# A nanobody against the ribosomal silencing factor RsfS

A tryptophan on one of its β-strands is the landmark of this site on RsfS, the ribosomal silencing factor from Candidatus Kinetoplastibacterium. Our binder is a 117-residue nanobody. Structures and binding effects alike are computed here, not measured.

Target: MCIDKLQQNIIEILEDLKSQDIVILDTKSNTILFDKMIITTSSSNRHGRAIATNLYKTKNKLNKSIKIEGVENGDWIIVDLEDIVVHIMQKDYRDLYDLESLWNK

Starting nanobody: EVQLVESGGGLVQPGGSLRLSCVGSGRTSDILVTGWYRQAPGQEPEFLARILPYDVTDYADSVKGRFTISRDLAKSTVYLQMDYLKPEDTAVYYCNAGRWGSLEEAWGQGTQVTVSS

Predicted starting complex, target first:
């Protein structure tokens, strides 16, 4: 499975769970640890945890090792899918840390 | 609670180098983002660099190619390597950190960098 197919599968899950403002960024110039970052907005910590749980439950379909951080708090959750890292953030956290600015040059 | 302490500032000649350290203490496992800023007298604070989870780095255009941010998680320390320093780099340098579950960033006290002949 190529990274584009992995990306499409992740996007389908995020859309199915009604996460908002999905952004896909190329991170090759910022790190060597992964190739793409996906950022999406959750409406609550419970919604963010539900998104993360669904990504985890589909690990066989994604054919990836999945590591999740921040799920206990839920305001900002990071899902590591090896080639792609997904940030699930409540709007206040997304606005404060402005990860997208890394690419707005 | 998290406390940050900067060190490594000092006087250096133009063209020289310094490495700043930002050492965290307290609940450092909660730190997600660490950044460096500077402020010269009578000026607004200026963003320089930040390091995000999984070593994703971000630099202001004014310092790209001259400054490098890095970290050592085992030591709870973030570094700013500053090369090819110019008199215009003279300022107080601050680190800050954003954490899980908080919309308030922690700030260090600052360290002075002076670039002069």
């Amino acid at each position: 499975m190529c990274i584009d197919k992995l990306q499409q599968n992740i996007i389908e899950i995020l859309e199915d769970l009604k996460s908002q403002d999905i952004v896909i960024l190329d991170t090759k110039s910022n790190t060597i640890l992964f190739d793409k970052m996906i950022i999406t907005t959750s409406s609550s910590n419970r919604h963010g945890r539900a998104i993360a749980t669904n990504l985890y439950k589909t690990k066989n379909k994604l054919n990836k090792s999945i590591k999740i951080e921040g799920v206990e708090n839920g305001d900002w959750i990071i899902v590591d899918l090896e080639d792609i890292v997904v940030h699930i953030m409540q709007k206040d956290y997304r606005d404060l840390y402005d990860l997208e600015s890394l690419w707005n040059k | 609670e998290v406390q940050l302490v900067e060190s490594g500032g000092g006087l250096v000649q133009p063209g020289g180098s310094l490495r700043l350290s930002c050492v965290g203490s307290g609940r450092t496992s909660d730190i997600l983002v660490t950044g460096w800023y500077r402020q010269a007298p009578g000026q607004e604070p200026e963003f320089l660099a930040r390091i995000l989870p999984y070593d994703v780095t971000d630099y202001a255009d004014s310092v790209k190619g001259r400054f490098t941010i890095s970290r050592d998680l085992a030591k709870s320390t973030v570094y700013l390597q500053m090369d090819y320093l110019k008199p215009e780099d003279t300022a107080v340098y601050y680190c800050n950190a954003g954490r899980w579950g908080s919309l308030e960033e922690a700030w260090g006290q600052g360290t002075q960098v002076t670039v002069s002949s």

Numbering runs sequentially along each chain, without an antibody scheme. That tryptophan is target W76, and all three CDRs approach it or its neighbours. CDR2 covers the hydrophobic surface around target F34 and I78, while CDR3 runs past the helical residues Y93 and Y97. Every swap is in the binder, and each mutant is compared with its parent, the best design so far.

## 1. Y54→S + S102→I

Y54, in CDR2, lies against target F34, I78, D80 and V85, and hydrogen-bonds to E69 and, through its backbone, T31. S102, in CDR3, makes a backbone hydrogen bond to target Y93. In this model, the swaps appear to leave the binder worse at binding. The mutant cannot be placed reliably, so its contacts are unknown. Losing the large ring is the natural suspect, though neither swap is isolated. The parent stays.

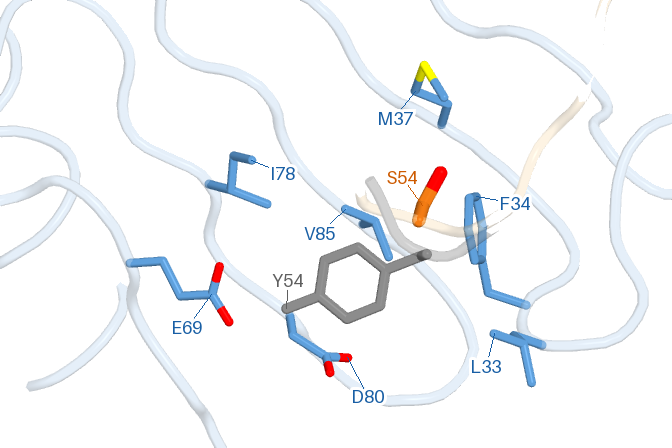
Y54→S laid onto the parent's pose near target F34, E69, I78 and D80, with the old side chain gray, the new one orange and target residues blue. In every panel, a dashed line is a polar contact in that particular model; some don't hold up in repeat predictions, and the text doesn't count them.

## 2. L52→F

L52, in CDR2, touches only target L99. Introducing phenylalanine greatly improves predicted binding. The ring reaches target Y97 and L102 as well, probably filling a hydrophobic hollow that leucine leaves partly empty. CDR3 also gains backbone hydrogen bonds to target Y93 and D75, while a few CDR2 contacts lapse. This mutant becomes the parent.

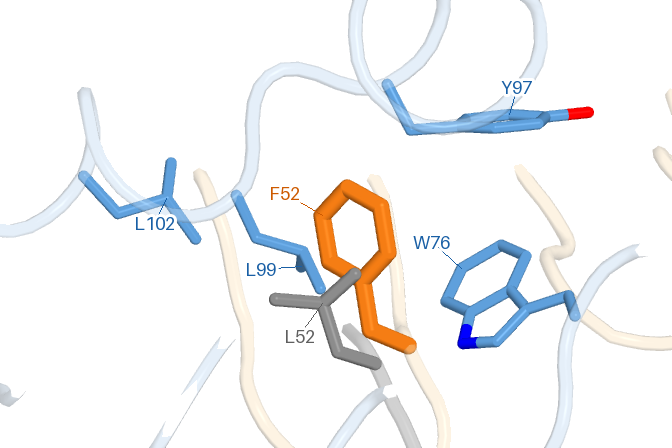
L52→F among target W76, Y97, L99 and L102.

## 3. W100→R

W100, in CDR3, rests against target E69, G70, N73 and W76, and hydrogen-bonds to the W76 backbone. Carrying arginine, the binder is improved in predicted binding. R100 gives up side-chain packing with target W76 but keeps that bond and adds another to the E69 backbone. A flexible, positively charged donor plausibly suits this polar, acidic edge. R100 is carried forward.

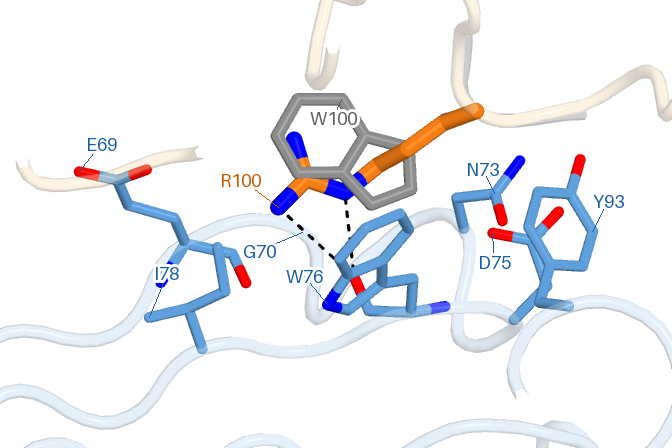
W100→R beside target E69, G70, N73 and W76.

## 4. D55→E + R100→K

D55, in CDR2, touches target L33, and R100 bonds to the backbone of target E69 and W76. The mutant complex is predicted to be much looser than the parent's. E55 still touches target L33, but K100 makes neither bond, and binder R99 and E105 lose their bonds to target Y93 and Y97. Charge alone may not replace arginine's broad guanidinium group, although E55 could share the blame. Both swaps are dropped.

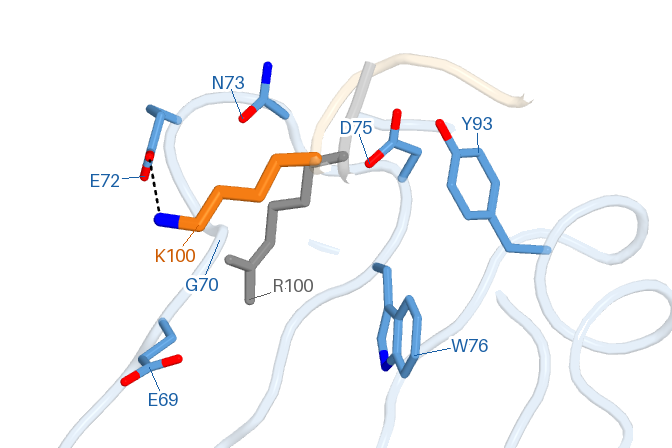
R100→K near target E69, G70, N73 and W76.

## 5. T57→S + D58→N

In CDR2, T57 only grazes target L102, while D58 leans on it and forms a salt bridge with target K105. Under these swaps, modelled affinity falls sharply. S57 makes no stable contact, and N58 keeps the packing but loses the salt bridge. The missing charge is the likeliest cause, though it is not tested alone. The parent stands.

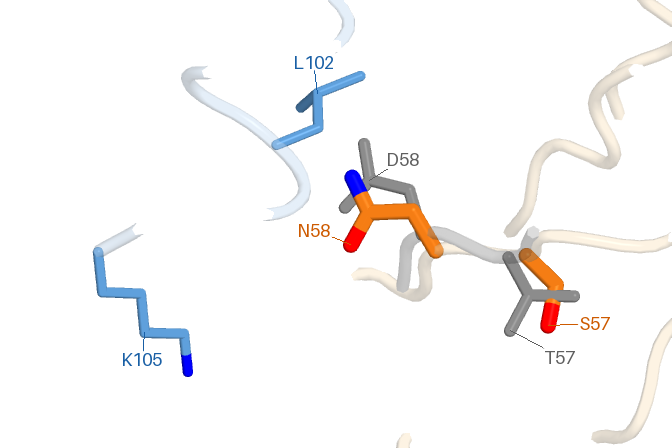
T57→S + D58→N beside target L102 and K105.

## 6. F52→E + L103→Q

F52 sits among target Y97, L99 and L102, and L103, in CDR3, lies against target D92 and Y93. With both swaps present, predicted binding appears greatly diminished. No convincing arrangement of the complex emerges. Burying a carboxylate among hydrophobic side chains should be costly, and glutamine may add to the loss. Neither is kept.

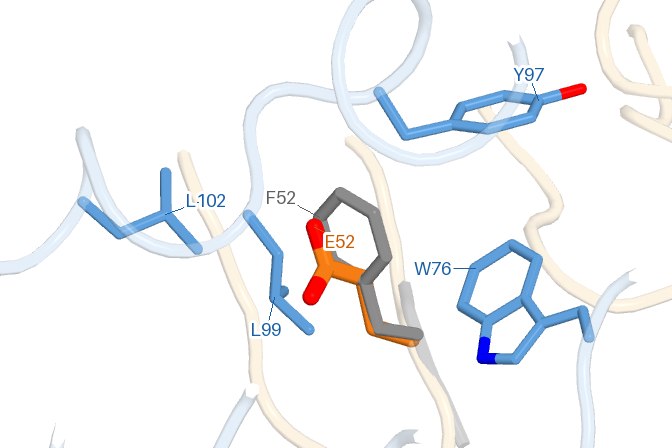
F52→E laid onto the parent's pose, among target W76, Y97, L99 and L102.

## 7. R100→Y

R100 runs along target E69, G70 and N73, bonding to the backbone of E69 and W76. In this model, tyrosine appears to leave the binder far worse at binding. Y100 touches target W76 and bonds to the G70 backbone, but loses arginine's bonds, and binder Y54 slips off target F34. The rigid, neutral ring probably matches this edge poorly. Arginine stays.

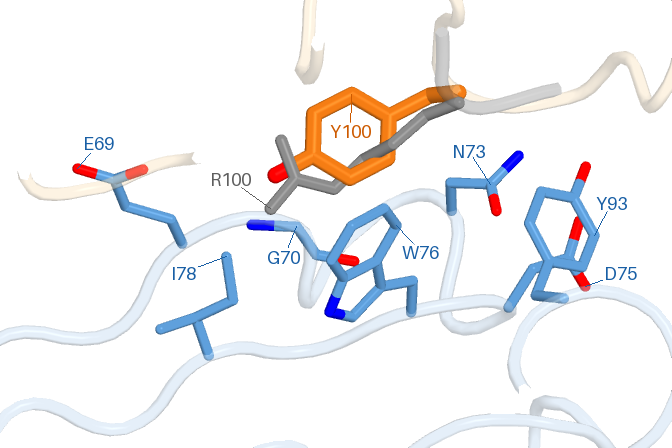
R100→Y near target E69, G70, N73 and W76.

## 8. V33→L + R99→D

V33, in CDR1, nestles against target W76 and Y97, while R99, in CDR3, makes a backbone hydrogen bond to target Y93. Introduced together, the swaps severely impair predicted binding. The mutant's placement is too uncertain to read. Leucine might crowd the aromatic rings, or aspartate might be unwelcome near an acidic surface. The parent is retained.

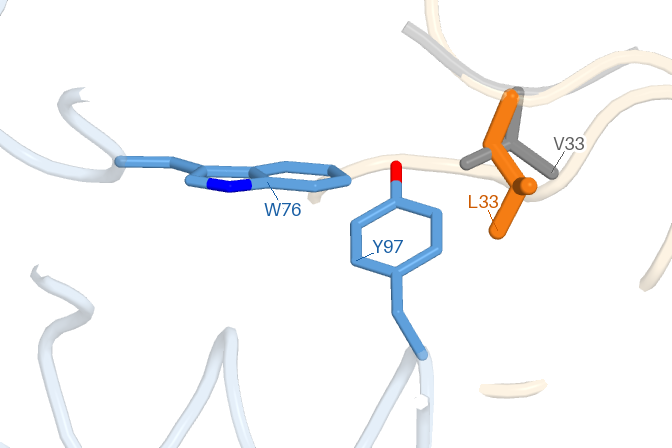
V33→L next to target W76 and Y97.

## 9. P53→A + R100→N

P53, in CDR2, contacts target I78, and R100 spans target E69 to W76. Carrying both swaps, the binder is strongly impaired in predicted binding. A53 hardly reaches target I78, and N100 keeps the W76 backbone bond but loses E69 and G70. Binder F52 trades target Y97 for W76, and CDR3 loses backbone bonds to Y93 and D75. Shortening both side chains may unsettle both loops. Neither swap survives.

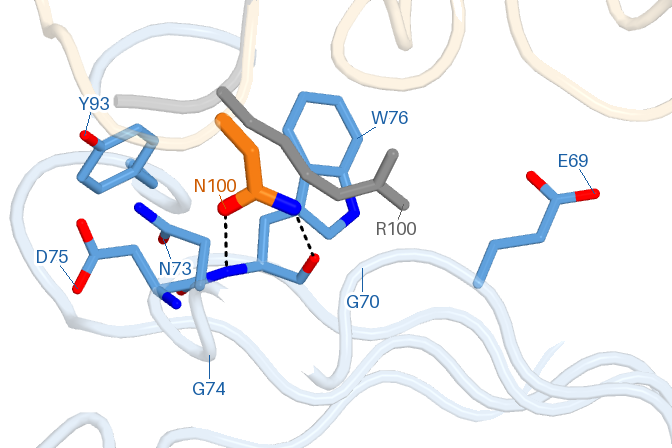
R100→N near target E69, G70, N73 and W76.

## 10. F52→H + L103→Q

F52 contacts target Y97, L99 and L102, and L103 contacts target D92 and Y93. The complex bearing these swaps is likely much looser, by prediction. H52 keeps phenylalanine's partners, Q103 loses target D92, and binder R100 even gains a salt bridge to target E69. The contacts explain little, but burying more polar groups may be the cost. Q103 also appears in mutant 6, so neither result isolates position 52. The parent remains.

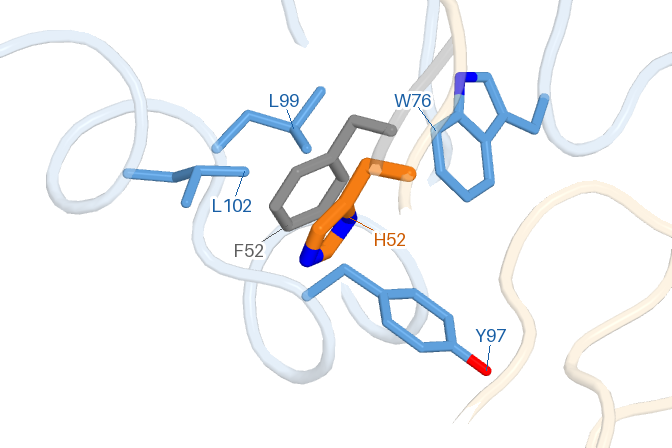
F52→H among target W76, Y97, L99 and L102.

## 11. Y54→W

Y54 lies against target F34, I78, D80 and V85, and in this parent hydrogen-bonds to D80. Under tryptophan, computed affinity drops steeply. W54 finds target M37, W76, H87 and L99 but leaves D80 and V85. Binder F52 and E105 both lose target Y97, and R100 loses its E69 backbone bond. The larger ring seems to sacrifice a polar anchor and disturb its neighbours. Tyrosine stays.

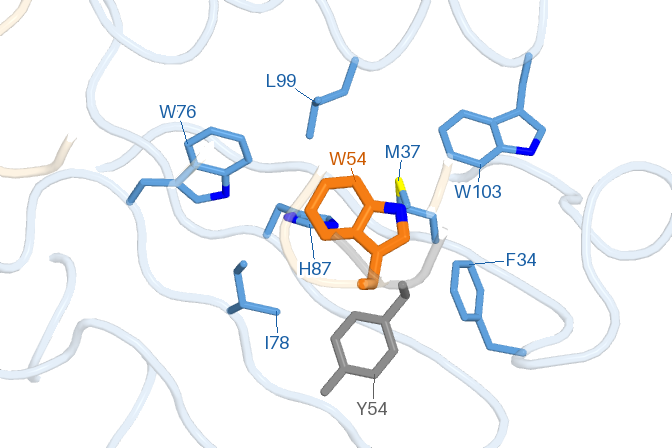
Y54→W among target F34, M37, W76, I78, H87 and L99.

## 12. L32→I + S102→T

L32, in CDR1, touches target W76, and S102 bonds through its backbone to target Y93. With these swaps, predicted binding appears enhanced. Both keep their contacts, while binder F52 gains target W76 and R100 loses its E69 backbone bond, which is evidently dispensable. The contacts do not explain the gain, although β-branched residues may steady the loops. Both swaps enter the parent.

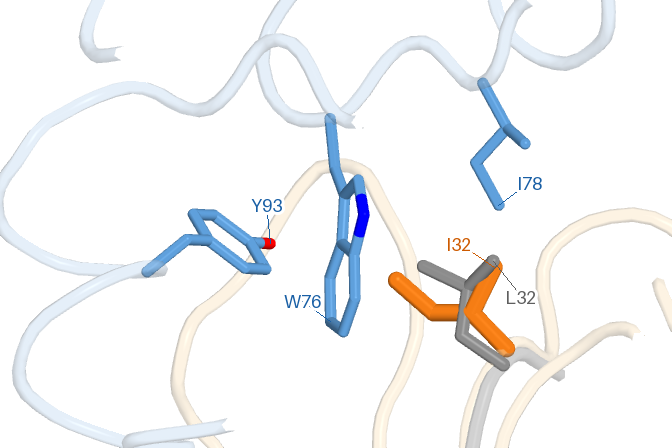
L32→I near target W76, I78 and Y93.

## 13. V56→I + T57→F

V56, in CDR2, touches only target F34, and T57 brushes target L102. In this model, the pair appears to leave the binder better at binding. I56 reaches target T31, F34, M37 and W103, whereas F57 still only brushes L102. Binder R50 loses its bond to the target Y97 backbone, and F52 leaves W76. Fuller hydrophobic packing by isoleucine is plausible, but the credit cannot be divided. Both are carried forward.

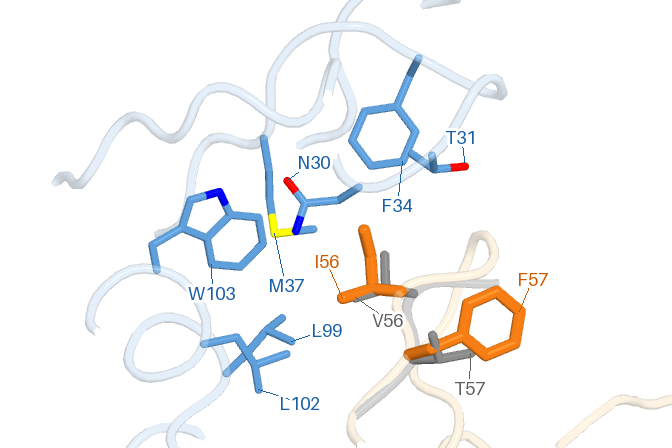
V56→I + T57→F near target T31, F34, M37, L102 and W103.

## 14. G98→Y + T102→K

In CDR3, G98 just skims target Y97, and T102 makes the backbone bond to target Y93. Introducing these swaps badly impairs predicted binding. Y98 meets target L96 and Y97, and K102 keeps the bond, but binder R99, L103 and E105 lose target Y93, L96 and Y97, respectively. A ring in place of glycine may push the loop out of position, though lysine could contribute. Both are discarded.

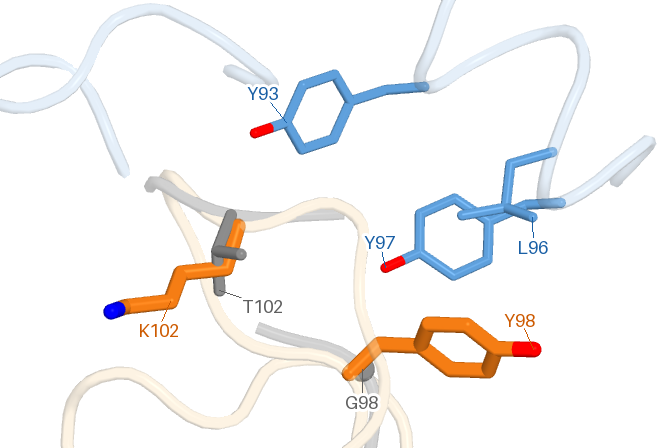
G98→Y + T102→K beside target Y93, L96 and Y97.

## 15. R99→Q

R99 engages target Y93 through its backbone alone. Carrying glutamine, the binder is essentially unchanged in predicted binding. Q99 makes the same bond, so arginine's positive charge seems unnecessary here. That does not tell us whether the aspartate in mutant 8 is tolerated. The parent keeps R99.

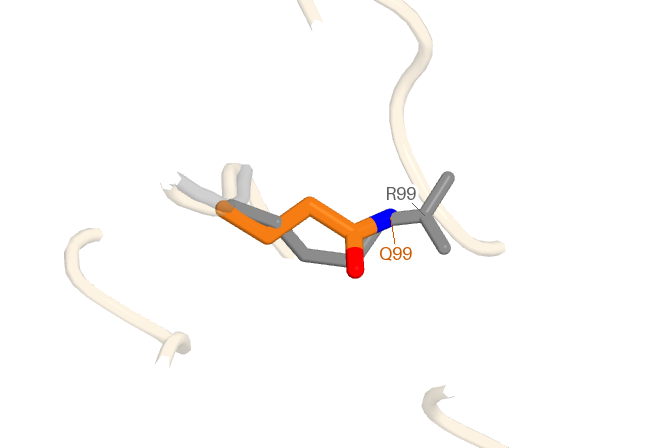
R99→Q, with no target residue close enough to be drawn.

## 16. Y54→F + R100→F

Y54 now hydrogen-bonds to both target E69 and D80, while R100 touches target G70 and N73 and bonds to the W76 backbone. The mutant complex is likely looser than the parent's, according to the model. F54 keeps target F34, D80 and V85 and gains L33 and a backbone bond to T31, but has no hydroxyl for the carboxylates. F100 makes broader contact without the W76 bond. Extra packing apparently fails to repay these polar losses. The parent is unchanged.

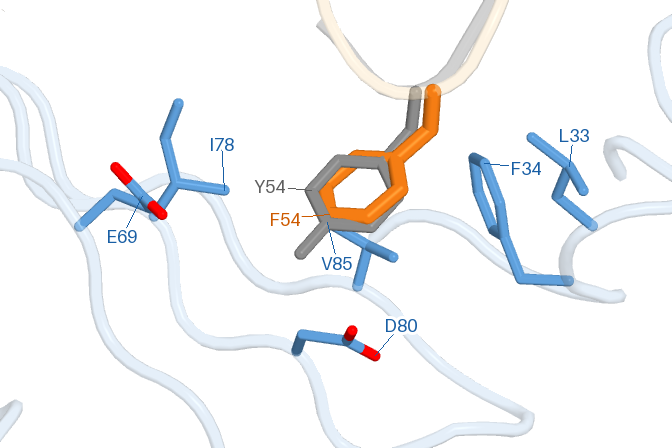
Y54→F near target L33, F34, E69, D80 and V85.

## 17. T102→L

T102 bonds through its backbone to target Y93. Under leucine, modelled affinity does not move appreciably. The bond persists, while binder E105 gains packing with target Y97 and I56 loses target W103. The main chain seems to do the work here, with little need for a hydroxyl or β-branch. Threonine is retained.

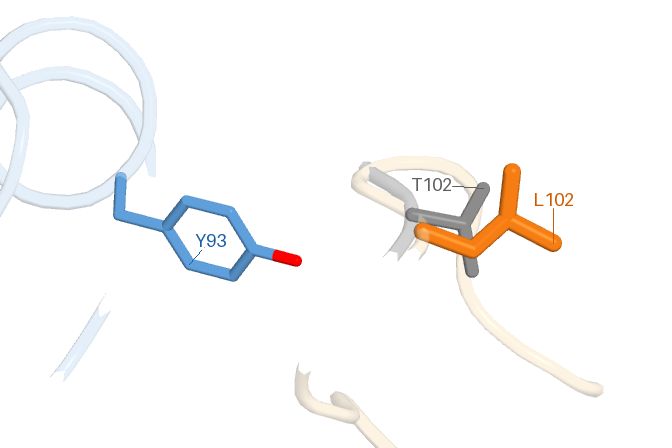
T102→L beside target Y93.

## What this target wants

The best design is mutant 13, carrying L32→I + L52→F + V56→I + T57→F + W100→R + S102→T. Its interface is confidently modelled, and it is predicted to bind far better than the starting nanobody.

Final nanobody: EVQLVESGGGLVQPGGSLRLSCVGSGRTSDIIVTGWYRQAPGQEPEFLARIFPYDIFDYADSVKGRFTISRDLAKSTVYLQMDYLKPEDTAVYYCNAGRRGTLEEAWGQGTQVTVSS

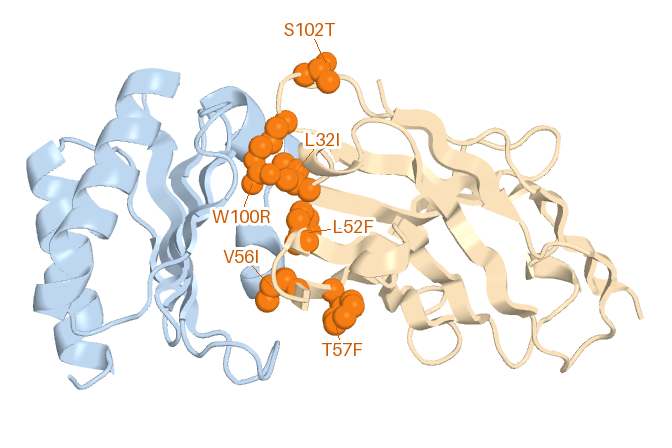
The whole final complex, with the target pale blue, the binder pale orange and side chains that differ from the start as orange spheres.

The predictions favor a hydrophobic CDR2 with well-placed polar groups. Binder position 52 wants phenylalanine against target Y97, L99 and L102. Position 54 wants tyrosine, its ring against target F34, I78 and V85 and its hydroxyl near E69 and D80. In CDR3, position 100 does best with arginine along target G70, N73 and the W76 backbone.

Evidence from paired swaps is less certain. It favors binder I56 against target F34 and M37, an acid at 58 facing target K105, and I32 and V33 against target W76, with P53, G98 and L103 left in place. Binder positions 99 and 102 hold target Y93 through their backbones and accept glutamine and leucine, respectively.

The predictions argue against tryptophan at 54 and tyrosine at 100 and, more tentatively, against polar residues at 52 or 103 and bulk at 98. A larger side chain is favored where it fills hydrophobic space without dislodging its neighbours.